# Side-chain changes in a minibinder against a DUF1579 protein

Target, a DUF1579 domain-containing protein from Actinomycetes: MNSFDFLVGTWDVANRYLTRRLAGSDEWEEFPGRAVSRPFFDGAGNFDEIVFPTKGWRGATLRAYDPAARLWSLHWVSSRTGRMDPPVVGRFQDGVGEFTGTDVWEGRPVRVRFIWSGITADSAHWQQAFALEGGEWETNWHMHLTRAT

Starting minibinder, 71 residues: HLTPAEREENELLEDILALLRRLLANVEYEIREYEAAGKADSDLGQRARRQAAGIRNLIRMLEDWLRRRAQ

Co-folded model of the target and the binder:
């Protein structure tokens, strides 16, 4: 299955968020989130919004499938920046979605990776990792999703 | 003629397109600023160009979807 159809609906999200990235830190914050995801164009697109009420953050993700490449592009917009990040691109294979791209973090070029895994009808896991060029991946955010209602 | 469900979807897609066009205009402005400062090839200048390319691809894709929906 190479789709985001599983994500359609409303989700309670348990966040674990590394407070200092690329610093060798093990200081994590935990906070709730709530997400609503909607499909469009027969599931070749997906749009969600997420709120993090204790942090005062909001975000949105637009997901679009390129049938020629057989790849998804995932585009994050944060209320903190008012900007859409450079996309991560990838696909689902064997029930695991891996998506990669590039960004700049605190003046340093980084590789970015999203992994979607543990997907059932009522649960899913997402994680983000950064890596400096030539460096190891450091996971810096987990979302554990549980379907609401 | 569109079904009620197709109309609702098209309204969502038009709202998303409006957002994407606004975001693109902001990033294009930033790109011009980096170019004027001689920083087009900096890490942040390249990031801005990647942001814009991503947004342009999304706009094209959504426009194509809406066009294909039209009879």
């Amino acid at each position: 299955m190479n789709s985001f159809d599983f994500l359609v609906g409303t989700w309670d999200v348990a966040n674990r968020y590394l407070t200092r990235r690329l610093a060798g830190s093990d200081e994590w914050e935990e906070f709730p989130g709530r997400a609503v995801s909607r499909p469009f164009f027969d599931g070749a697109g997906n749009f969600d919004e997420i709120v993090f009420p204790t942090k005062g953050w909001r975000g949105a993700t637009l997901r679009a499938y390129d049938p020629a490449a057989r790849l998804w592009s995932l585009h994050w917009v944060s209320s903190r920046t008012g900007r859409m990040d450079p996309p991560v691109v990838g696909r689902f294979q064997d029930g695991v979605g891996e998506f990669t791209g590039t960004d700049v973090w605190e003046g340093r070029p980084v590789r970015v990776r999203f992994i979607w895994s543990g997907i059932t009808a009522d649960s899913a896991h997402w994680q983000q990792a950064f890596a400096l060029e030539g460096g190891e991946w450091e996971t810096n955010w987990h979302m554990h999703l549980t379907r609401a209602t | 003629h569109l079904t009620p469900a197709e109309r609702e979807e098209n309204e969502l897609l038009e709202d998303i397109l409006a957002l994407l066009r606004r975001l693109l205009a902001n990033v294009e402005y930033e790109i011009r600023e980096y170019e004027a400062a001689g920083k087009a090839d900096s890490d942040l200048g390249q990031r801005a160009r990647r942001q814009a390319a991503g947004i342009r691809n999304l706009i094209r894709m959504l426009e194509d979807w809406l066009r294909r929906r039209a009879q």

Two binder helices lie across the target's strands and neighboring loops. The strands present Phe40, Phe47, Leu62, Ala64, His75 and Asp103, while the loops supply Phe41 and the stretch from Gly82 to Pro87. All structures and outcomes here are predictions from a structural model, unverified by experiment.

Each round changes binder residues in the baseline, the best design so far.

## Round 1: Leu58→Gln

Leu58, in helix 2, rests against target Leu62, His75 and Met84. The Leu58→Gln variant is predicted to bind the target far less avidly than the baseline. No reliable bound arrangement emerges, perhaps because a polar amide is costly to bury in this largely nonpolar patch.

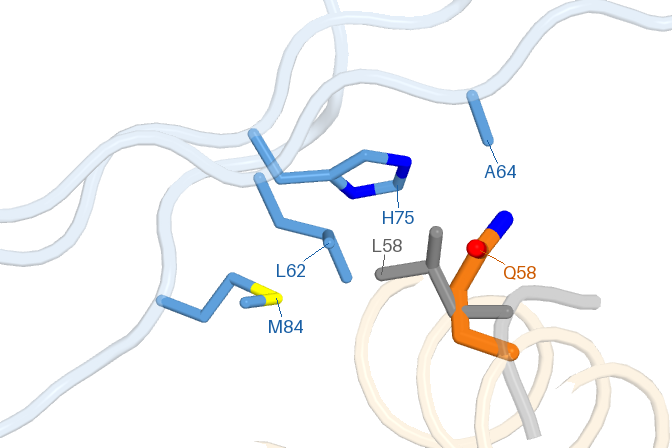
Leu58→Gln, with the old side chain gray, the new one orange, and target Leu62, Ala64, His75 and Met84 blue. Dashes in these pictures mark polar contacts in a single prediction; the description keeps to bonds found in a majority of the models.

## Round 2: Glu9→Trp/Arg47→Asp

Glu9, in helix 1, touches target Phe40 and hydrogen-bonds to the Phe41 backbone. Arg47, in helix 2, forms salt bridges with target Asp85 and Asp103. This variant probably binds much less strongly, and the model cannot place it with confidence. Aspartate may be repelled by the acidic pair, though either change could be responsible.

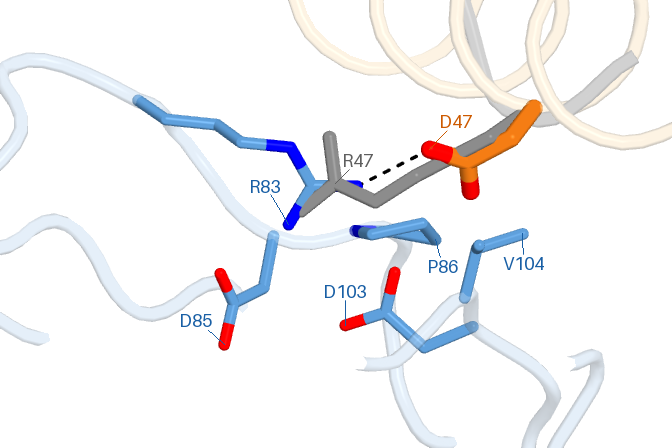
Arg47→Asp beside target Asp85, Pro86, Asp103 and Val104.

## Round 3: Leu12→Met

Logged Leu12→Met, at a helix 1 position touching target Arg38. Predicted affinity for the target: improved. Methionine keeps that contact and adds target Phe40, plausibly because its longer, flexible chain can reach the ring. Met12 joins the baseline.

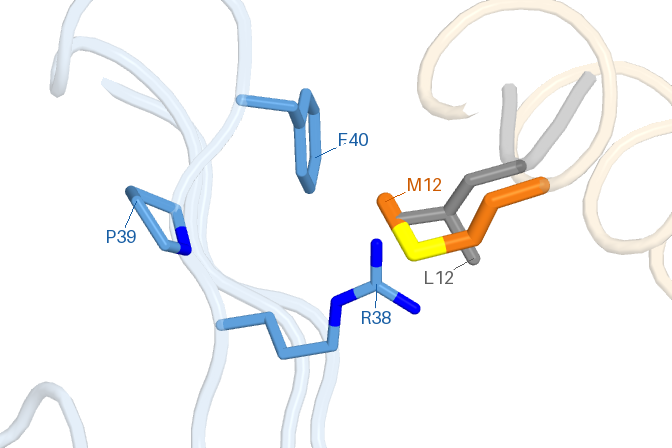
Leu12→Met with target Arg38, Pro39 and Phe40.

## Round 4: Met61→Gly

Met61, in helix 2, covers target Ala64. The glycine variant is expected to bind far less avidly than the baseline. Gly61 only grazes target Phe41. Removing the side chain probably leaves a gap, and glycine may also loosen the helix.

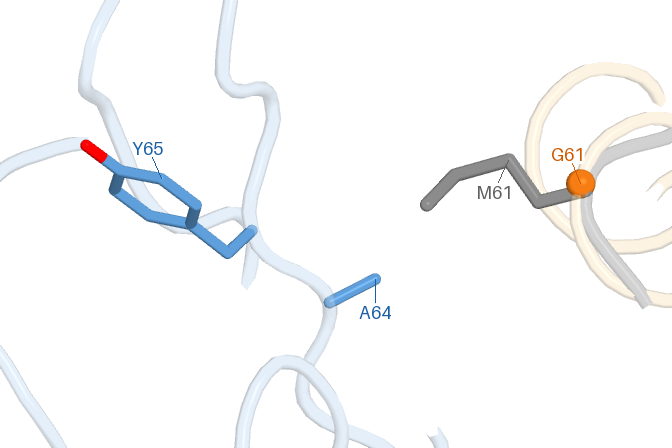
Met61→Gly near target Ala64 and Tyr65.

## Round 5: Arg50→Val

Arg50, in helix 2, hydrogen-bonds to target Thr102. The valine variant, as modelled, probably binds about as strongly. Valine gives up that bond and leans on target Pro86, which may be an even trade. The baseline keeps Arg50.

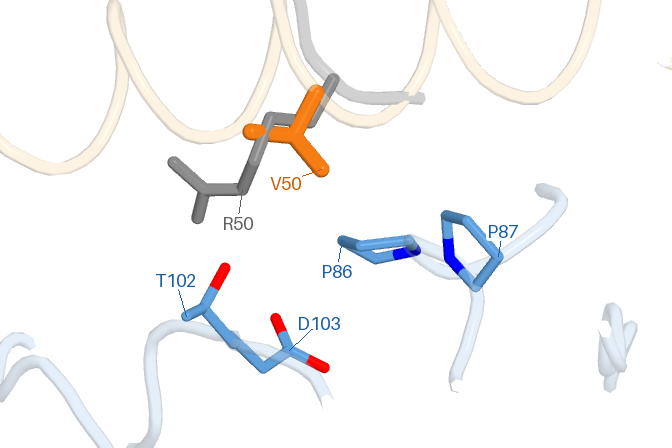
Arg50→Val with target Pro86, Pro87, Thr102 and Asp103.

## Round 6: Glu9→Ala/Leu23→Asn

Logged Glu9→Ala/Leu23→Asn, both in helix 1, where Glu9 meets target Phe40 and Phe41, and Leu23 meets target Met84. Predicted affinity: much worsened.

Ala9 has no lasting contact, Asn23 hydrogen-bonds to the backbone of target Gly82 and Met84, and binder Ile16 loses target Leu62. The new bonds apparently fail to repay the losses, but the two changes cannot be judged separately.

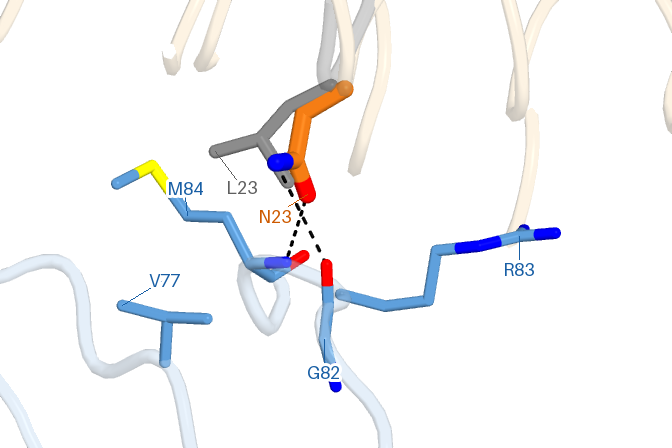
Leu23→Asn beside target Val77, Gly82, Arg83 and Met84.

## Round 7: Arg50→Thr

Threonine replaces Arg50, the hydrogen-bond partner of target Thr102. The variant is predicted to bind about as well as the baseline. Like valine, Thr50 settles against target Pro86, and binder Leu13 gains target Phe41. The Thr102 bond seems replaceable, though Arg50 stays.

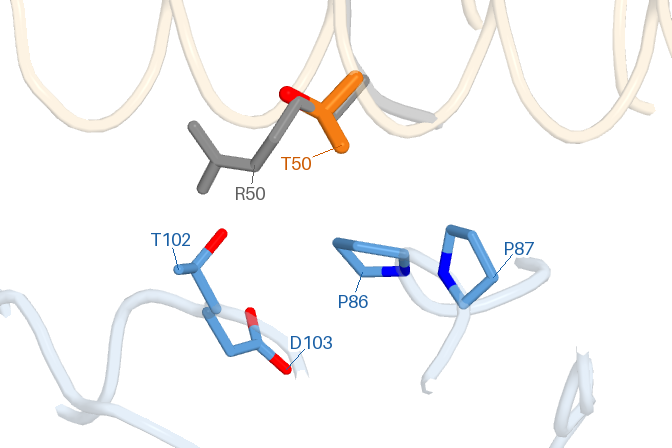
Arg50→Thr with target Pro86, Pro87, Thr102 and Asp103.

## Round 8: Asn26→Glu/Glu30→Trp

In helix 1, Asn26 has no consistent target partner, while Glu30 forms a salt bridge with target Arg83. The double variant is computed to bind much less strongly. Glu26 takes over the salt bridge and Trp30 lies against the same arginine, so the contacts do not explain the drop.

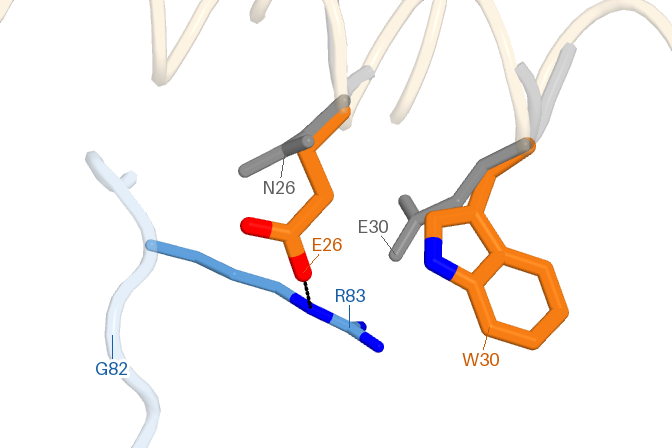
Asn26→Glu/Glu30→Trp near target Gly82 and Arg83.

## Round 9: Asp43→Glu/Arg47→Tyr

Logged Asp43→Glu/Arg47→Tyr, in helix 2. Asp43 touches target Pro109, and Arg47 pairs with target Asp85 and Asp103. Modelled affinity: worsened.

Glu43 keeps its contact. Tyr47 lies along target Pro86, Asp103 and Val104 and hydrogen-bonds to Asp103. Binder Leu23 gains target Val77, while binder Gln51 loses target Pro86. The missing salt bridges are a plausible cause, although Glu43 may contribute.

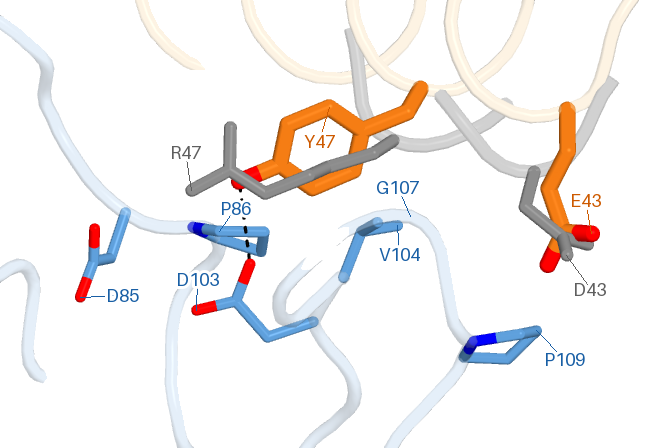
Asp43→Glu/Arg47→Tyr with target Asp85, Pro86, Asp103, Val104 and Pro109.

## Round 10: Leu23→Trp/Arg47→Asn

Leu23 sits against target Met84, and Arg47 bridges target Asp85 and Asp103. This variant is expected to bind far less avidly than the baseline.

Trp23 adds target Val77 and a hydrogen bond to the Gly82 backbone. Asn47 hydrogen-bonds to target Asp103 but loses the salt bridges and Pro86. A short, neutral residue probably suits this acidic patch poorly, but the effect of tryptophan alone is unknown.

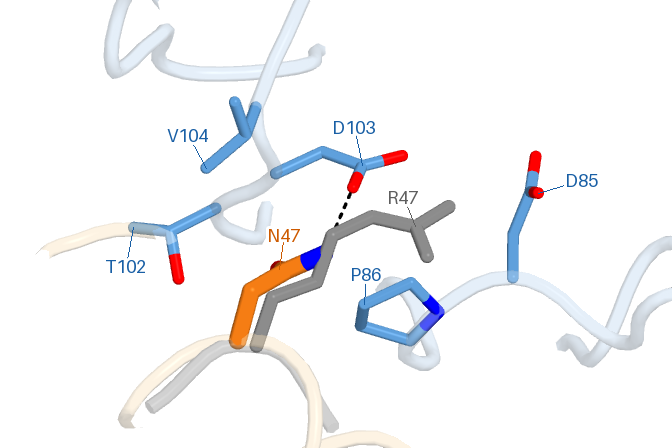
Arg47→Asn beside target Asp85, Pro86, Asp103 and Val104.

## Round 11: Leu20→Trp

Leu20, in helix 1, nestles against target Leu62 and Met84. The tryptophan variant, as modelled, probably binds much less strongly. No dependable complex is found, suggesting that the large ring overfills a space suited to leucine.

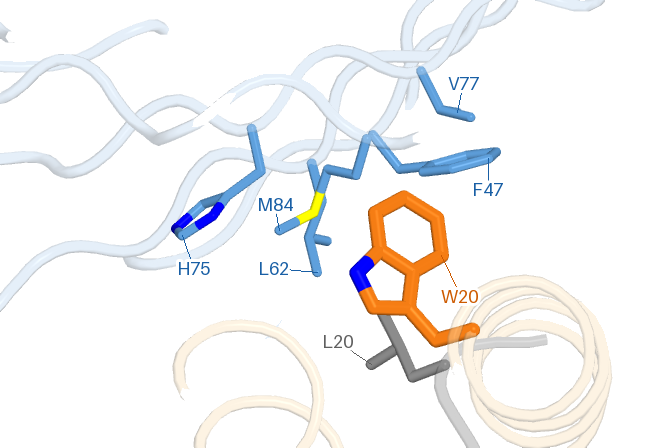
Leu20→Trp among target Phe47, Leu62, His75, Val77 and Met84.

## Round 12: Arg47→Val/Leu58→Tyr

Logged Arg47→Val/Leu58→Tyr. Arg47 engages target Asp85 and Asp103, and Leu58 contacts target Leu62, His75 and Met84. Expected affinity: sharply worsened.

Val47 forms no salt bridges. Tyr58 trades target Met84 for Ala64 and hydrogen-bonds to His75 and the Ser73 backbone, while binder Met61 loses target Ala64. Lost charge, crowding by tyrosine, or both may outweigh the added bonds.

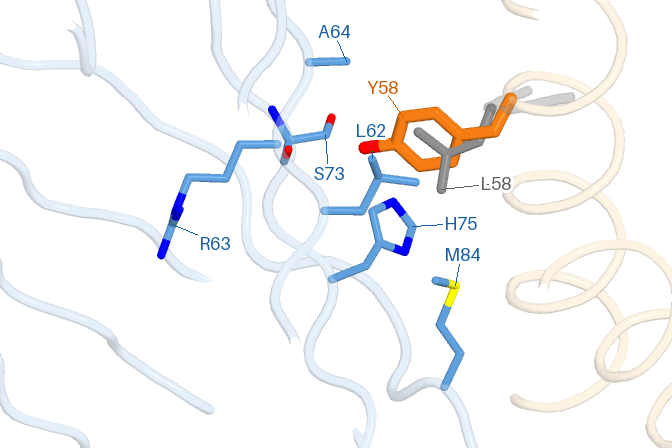
Leu58→Tyr with target Leu62, Ala64, Ser73, His75 and Met84.

## Round 13: Asp43→Pro/Leu62→Ile

Asp43 touches target Pro109, and the binder's own Leu62, also in helix 2, touches target Phe40 and Phe41. The variant is predicted to bind more avidly than the baseline.

Pro43 retains target Pro109 and Ile62 retains only Phe41, so the contacts offer no clear explanation. Removing a negative charge near the target's aspartates might help, but neither change is tested alone. Both enter the baseline.

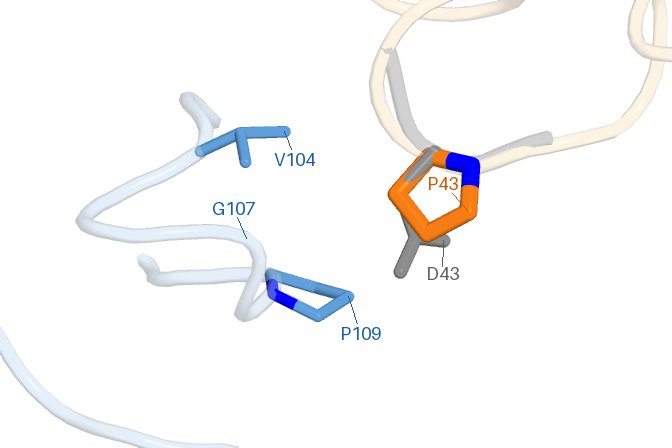
Asp43→Pro near target Val104, Gly107 and Pro109.

## Round 14: Pro43→Ala

Pro43 now rests on target Pro109. The alanine variant is computed to bind about as strongly. Ala43 makes the same contact, suggesting that the proline ring is not essential here. The baseline retains Pro43.

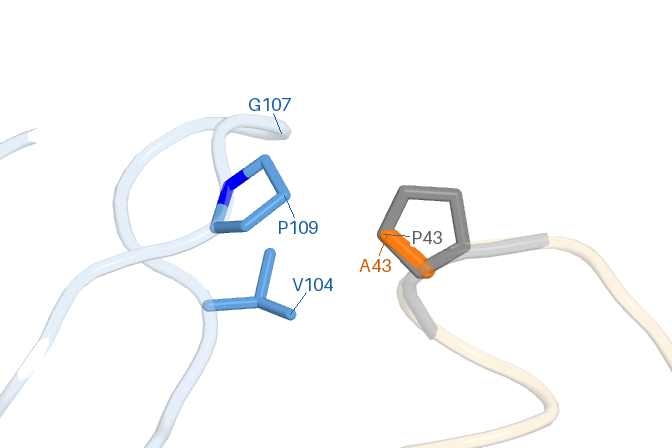
Pro43→Ala near target Val104, Gly107 and Pro109.

## Round 15: Asn26→Ile

Logged Asn26→Ile, at a helix 1 position without a persistent target contact. Predicted affinity: improved.

Ile26 lies against target Arg83, plausibly using the nonpolar stem of that side chain while leaving its charged tip to binder Glu30. Elsewhere, binder Arg50 gains target Pro86 and binder Trp65 gains target Asp42. Ile26 is carried forward.

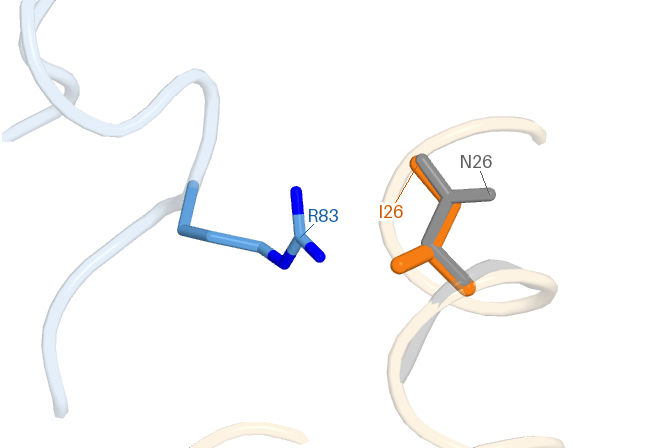
Asn26→Ile beside target Arg83.

## Round 16: Arg47→Met

Besides pairing with target Asp85 and Asp103, Arg47 lies along Pro86, Asp103 and Val104. The methionine variant is expected to bind far less avidly than the baseline.

Met47 preserves that packing without the salt bridges, which points to the positive charge as the important feature. The disturbance also spreads: binder Leu13, Ile26 and Arg50 lose target Phe41, Arg83 and Pro86, respectively.

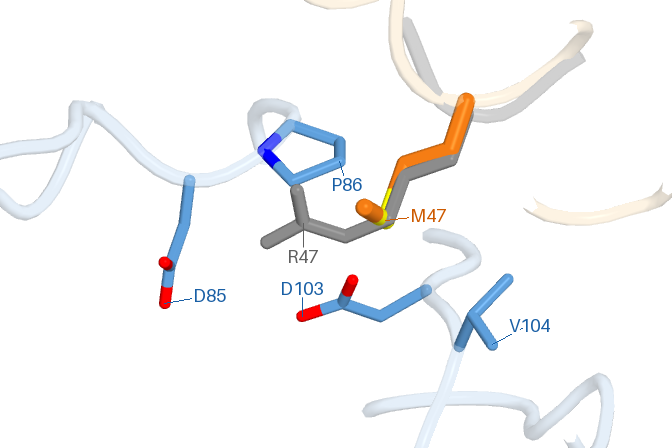
Arg47→Met with target Asp85, Pro86, Asp103 and Val104.

## Round 17: Gln51→Leu

Gln51, in helix 2, hydrogen-bonds to the backbone of target Met84 and touches Pro86. The leucine variant, as modelled, probably binds much less strongly.

Leu51 touches target Met84 but cannot make the hydrogen bond, which may be what aligns the binder with this loop. Binder Ile26, Arg47 and Arg50 lose packing against target Arg83, Asp103 and Pro86, respectively, although binder Met61 gains target Tyr65.

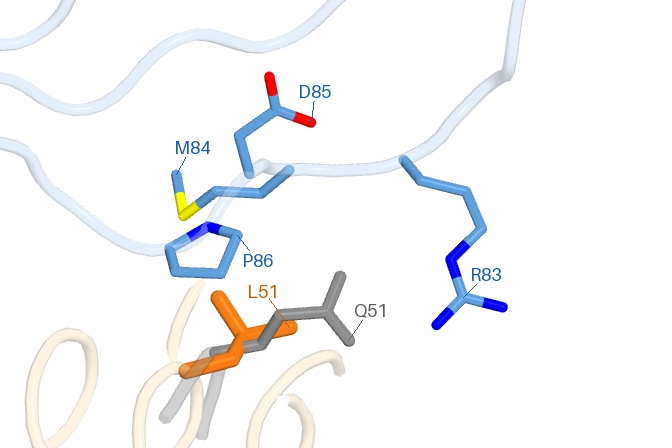
Gln51→Leu along target Arg83, Met84, Asp85 and Pro86.

## Round 18: Glu30→Asp

Logged Glu30→Asp, shortening the salt-bridge partner of target Arg83. Computed affinity: maintained. Asp30 still forms the bridge, and binder Leu23 picks up target Arg83 and Met84. Either acid apparently has enough reach. Glu30 stays.

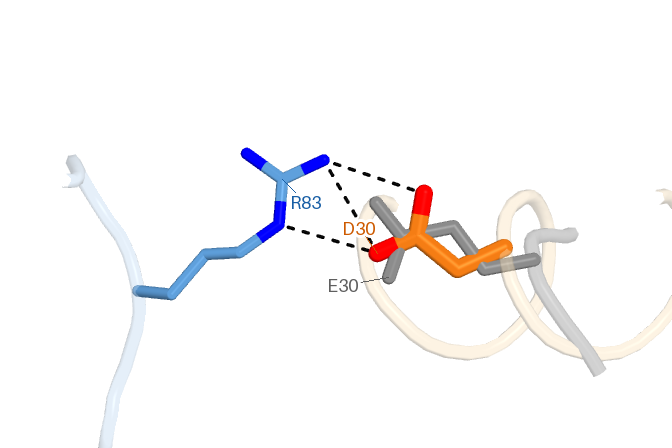
Glu30→Asp beside target Arg83.

## Round 19: Pro43→Val

Valine replaces Pro43, which contacts target Pro109. The variant is predicted to bind about as well as the baseline. Val43 adds target Val104, perhaps offset by binder Arg47 and Trp65 losing packing against target Asp103 and Asp42, respectively. Pro43 is kept.

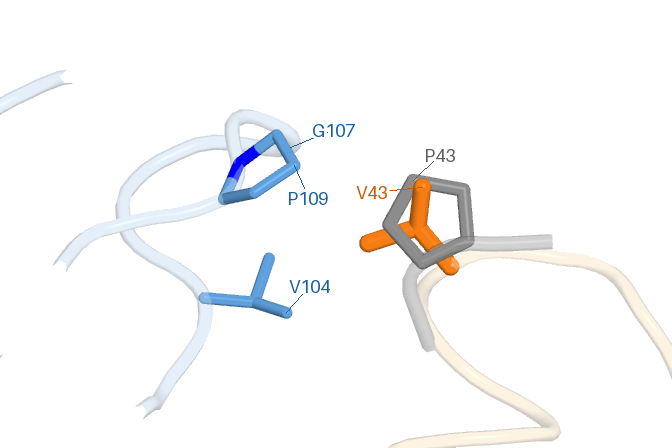
Pro43→Val near target Val104, Gly107 and Pro109.

## The resulting design

The best design in the series carries Leu12→Met/Asn26→Ile/Asp43→Pro/Leu62→Ile and is predicted to bind far more strongly than the start, with a confidently modelled interface.

Final sequence: HLTPAEREENEMLEDILALLRRLLAIVEYEIREYEAAGKADSPLGQRARRQAAGIRNLIRMIEDWLRRRAQ

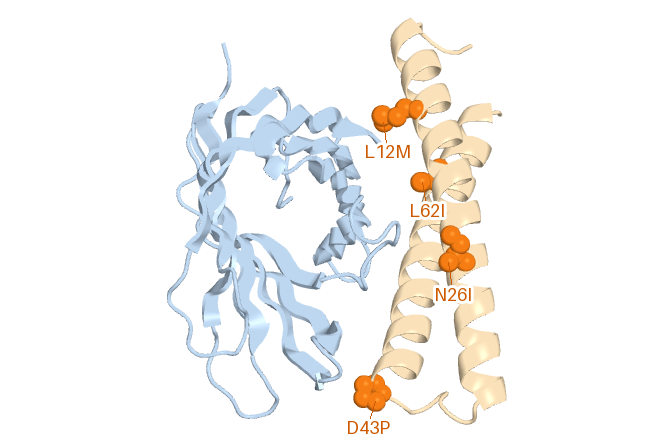
The final complex, with the target pale blue, the binder pale orange, and side chains that differ from the start as orange spheres.

## What this target wants from a binder

The predictions favor a closely fitted nonpolar center flanked by specific polar contacts. On the binder, they favor leucine at 20 and 58 around target Met84, and a substantial side chain such as methionine at 61 over target Ala64. The clearest polar preferences are Arg47, whose charge meets target Asp85 and Asp103, and Gln51, whose amide bonds to the target Met84 backbone.

Around these, the predictions favor Met12 against target Phe40, and nonpolar Ile26 with either acid at 30 against target Arg83. Binder Glu9, Leu13, Ile62 and Trp65 cover the target's Phe40 and Phe41 patch, though none is varied alone. Binder position 43 accepts proline, alanine or valine, and position 50 accepts arginine, valine or threonine.

The predictions argue against removing the charge at 47 or the hydrogen bond at 51, and against tryptophan at 20, glutamine at 58 or glycine at 61. Extra contacts alone are a poor guide, since several variants form new hydrogen bonds and are still expected to bind much more weakly.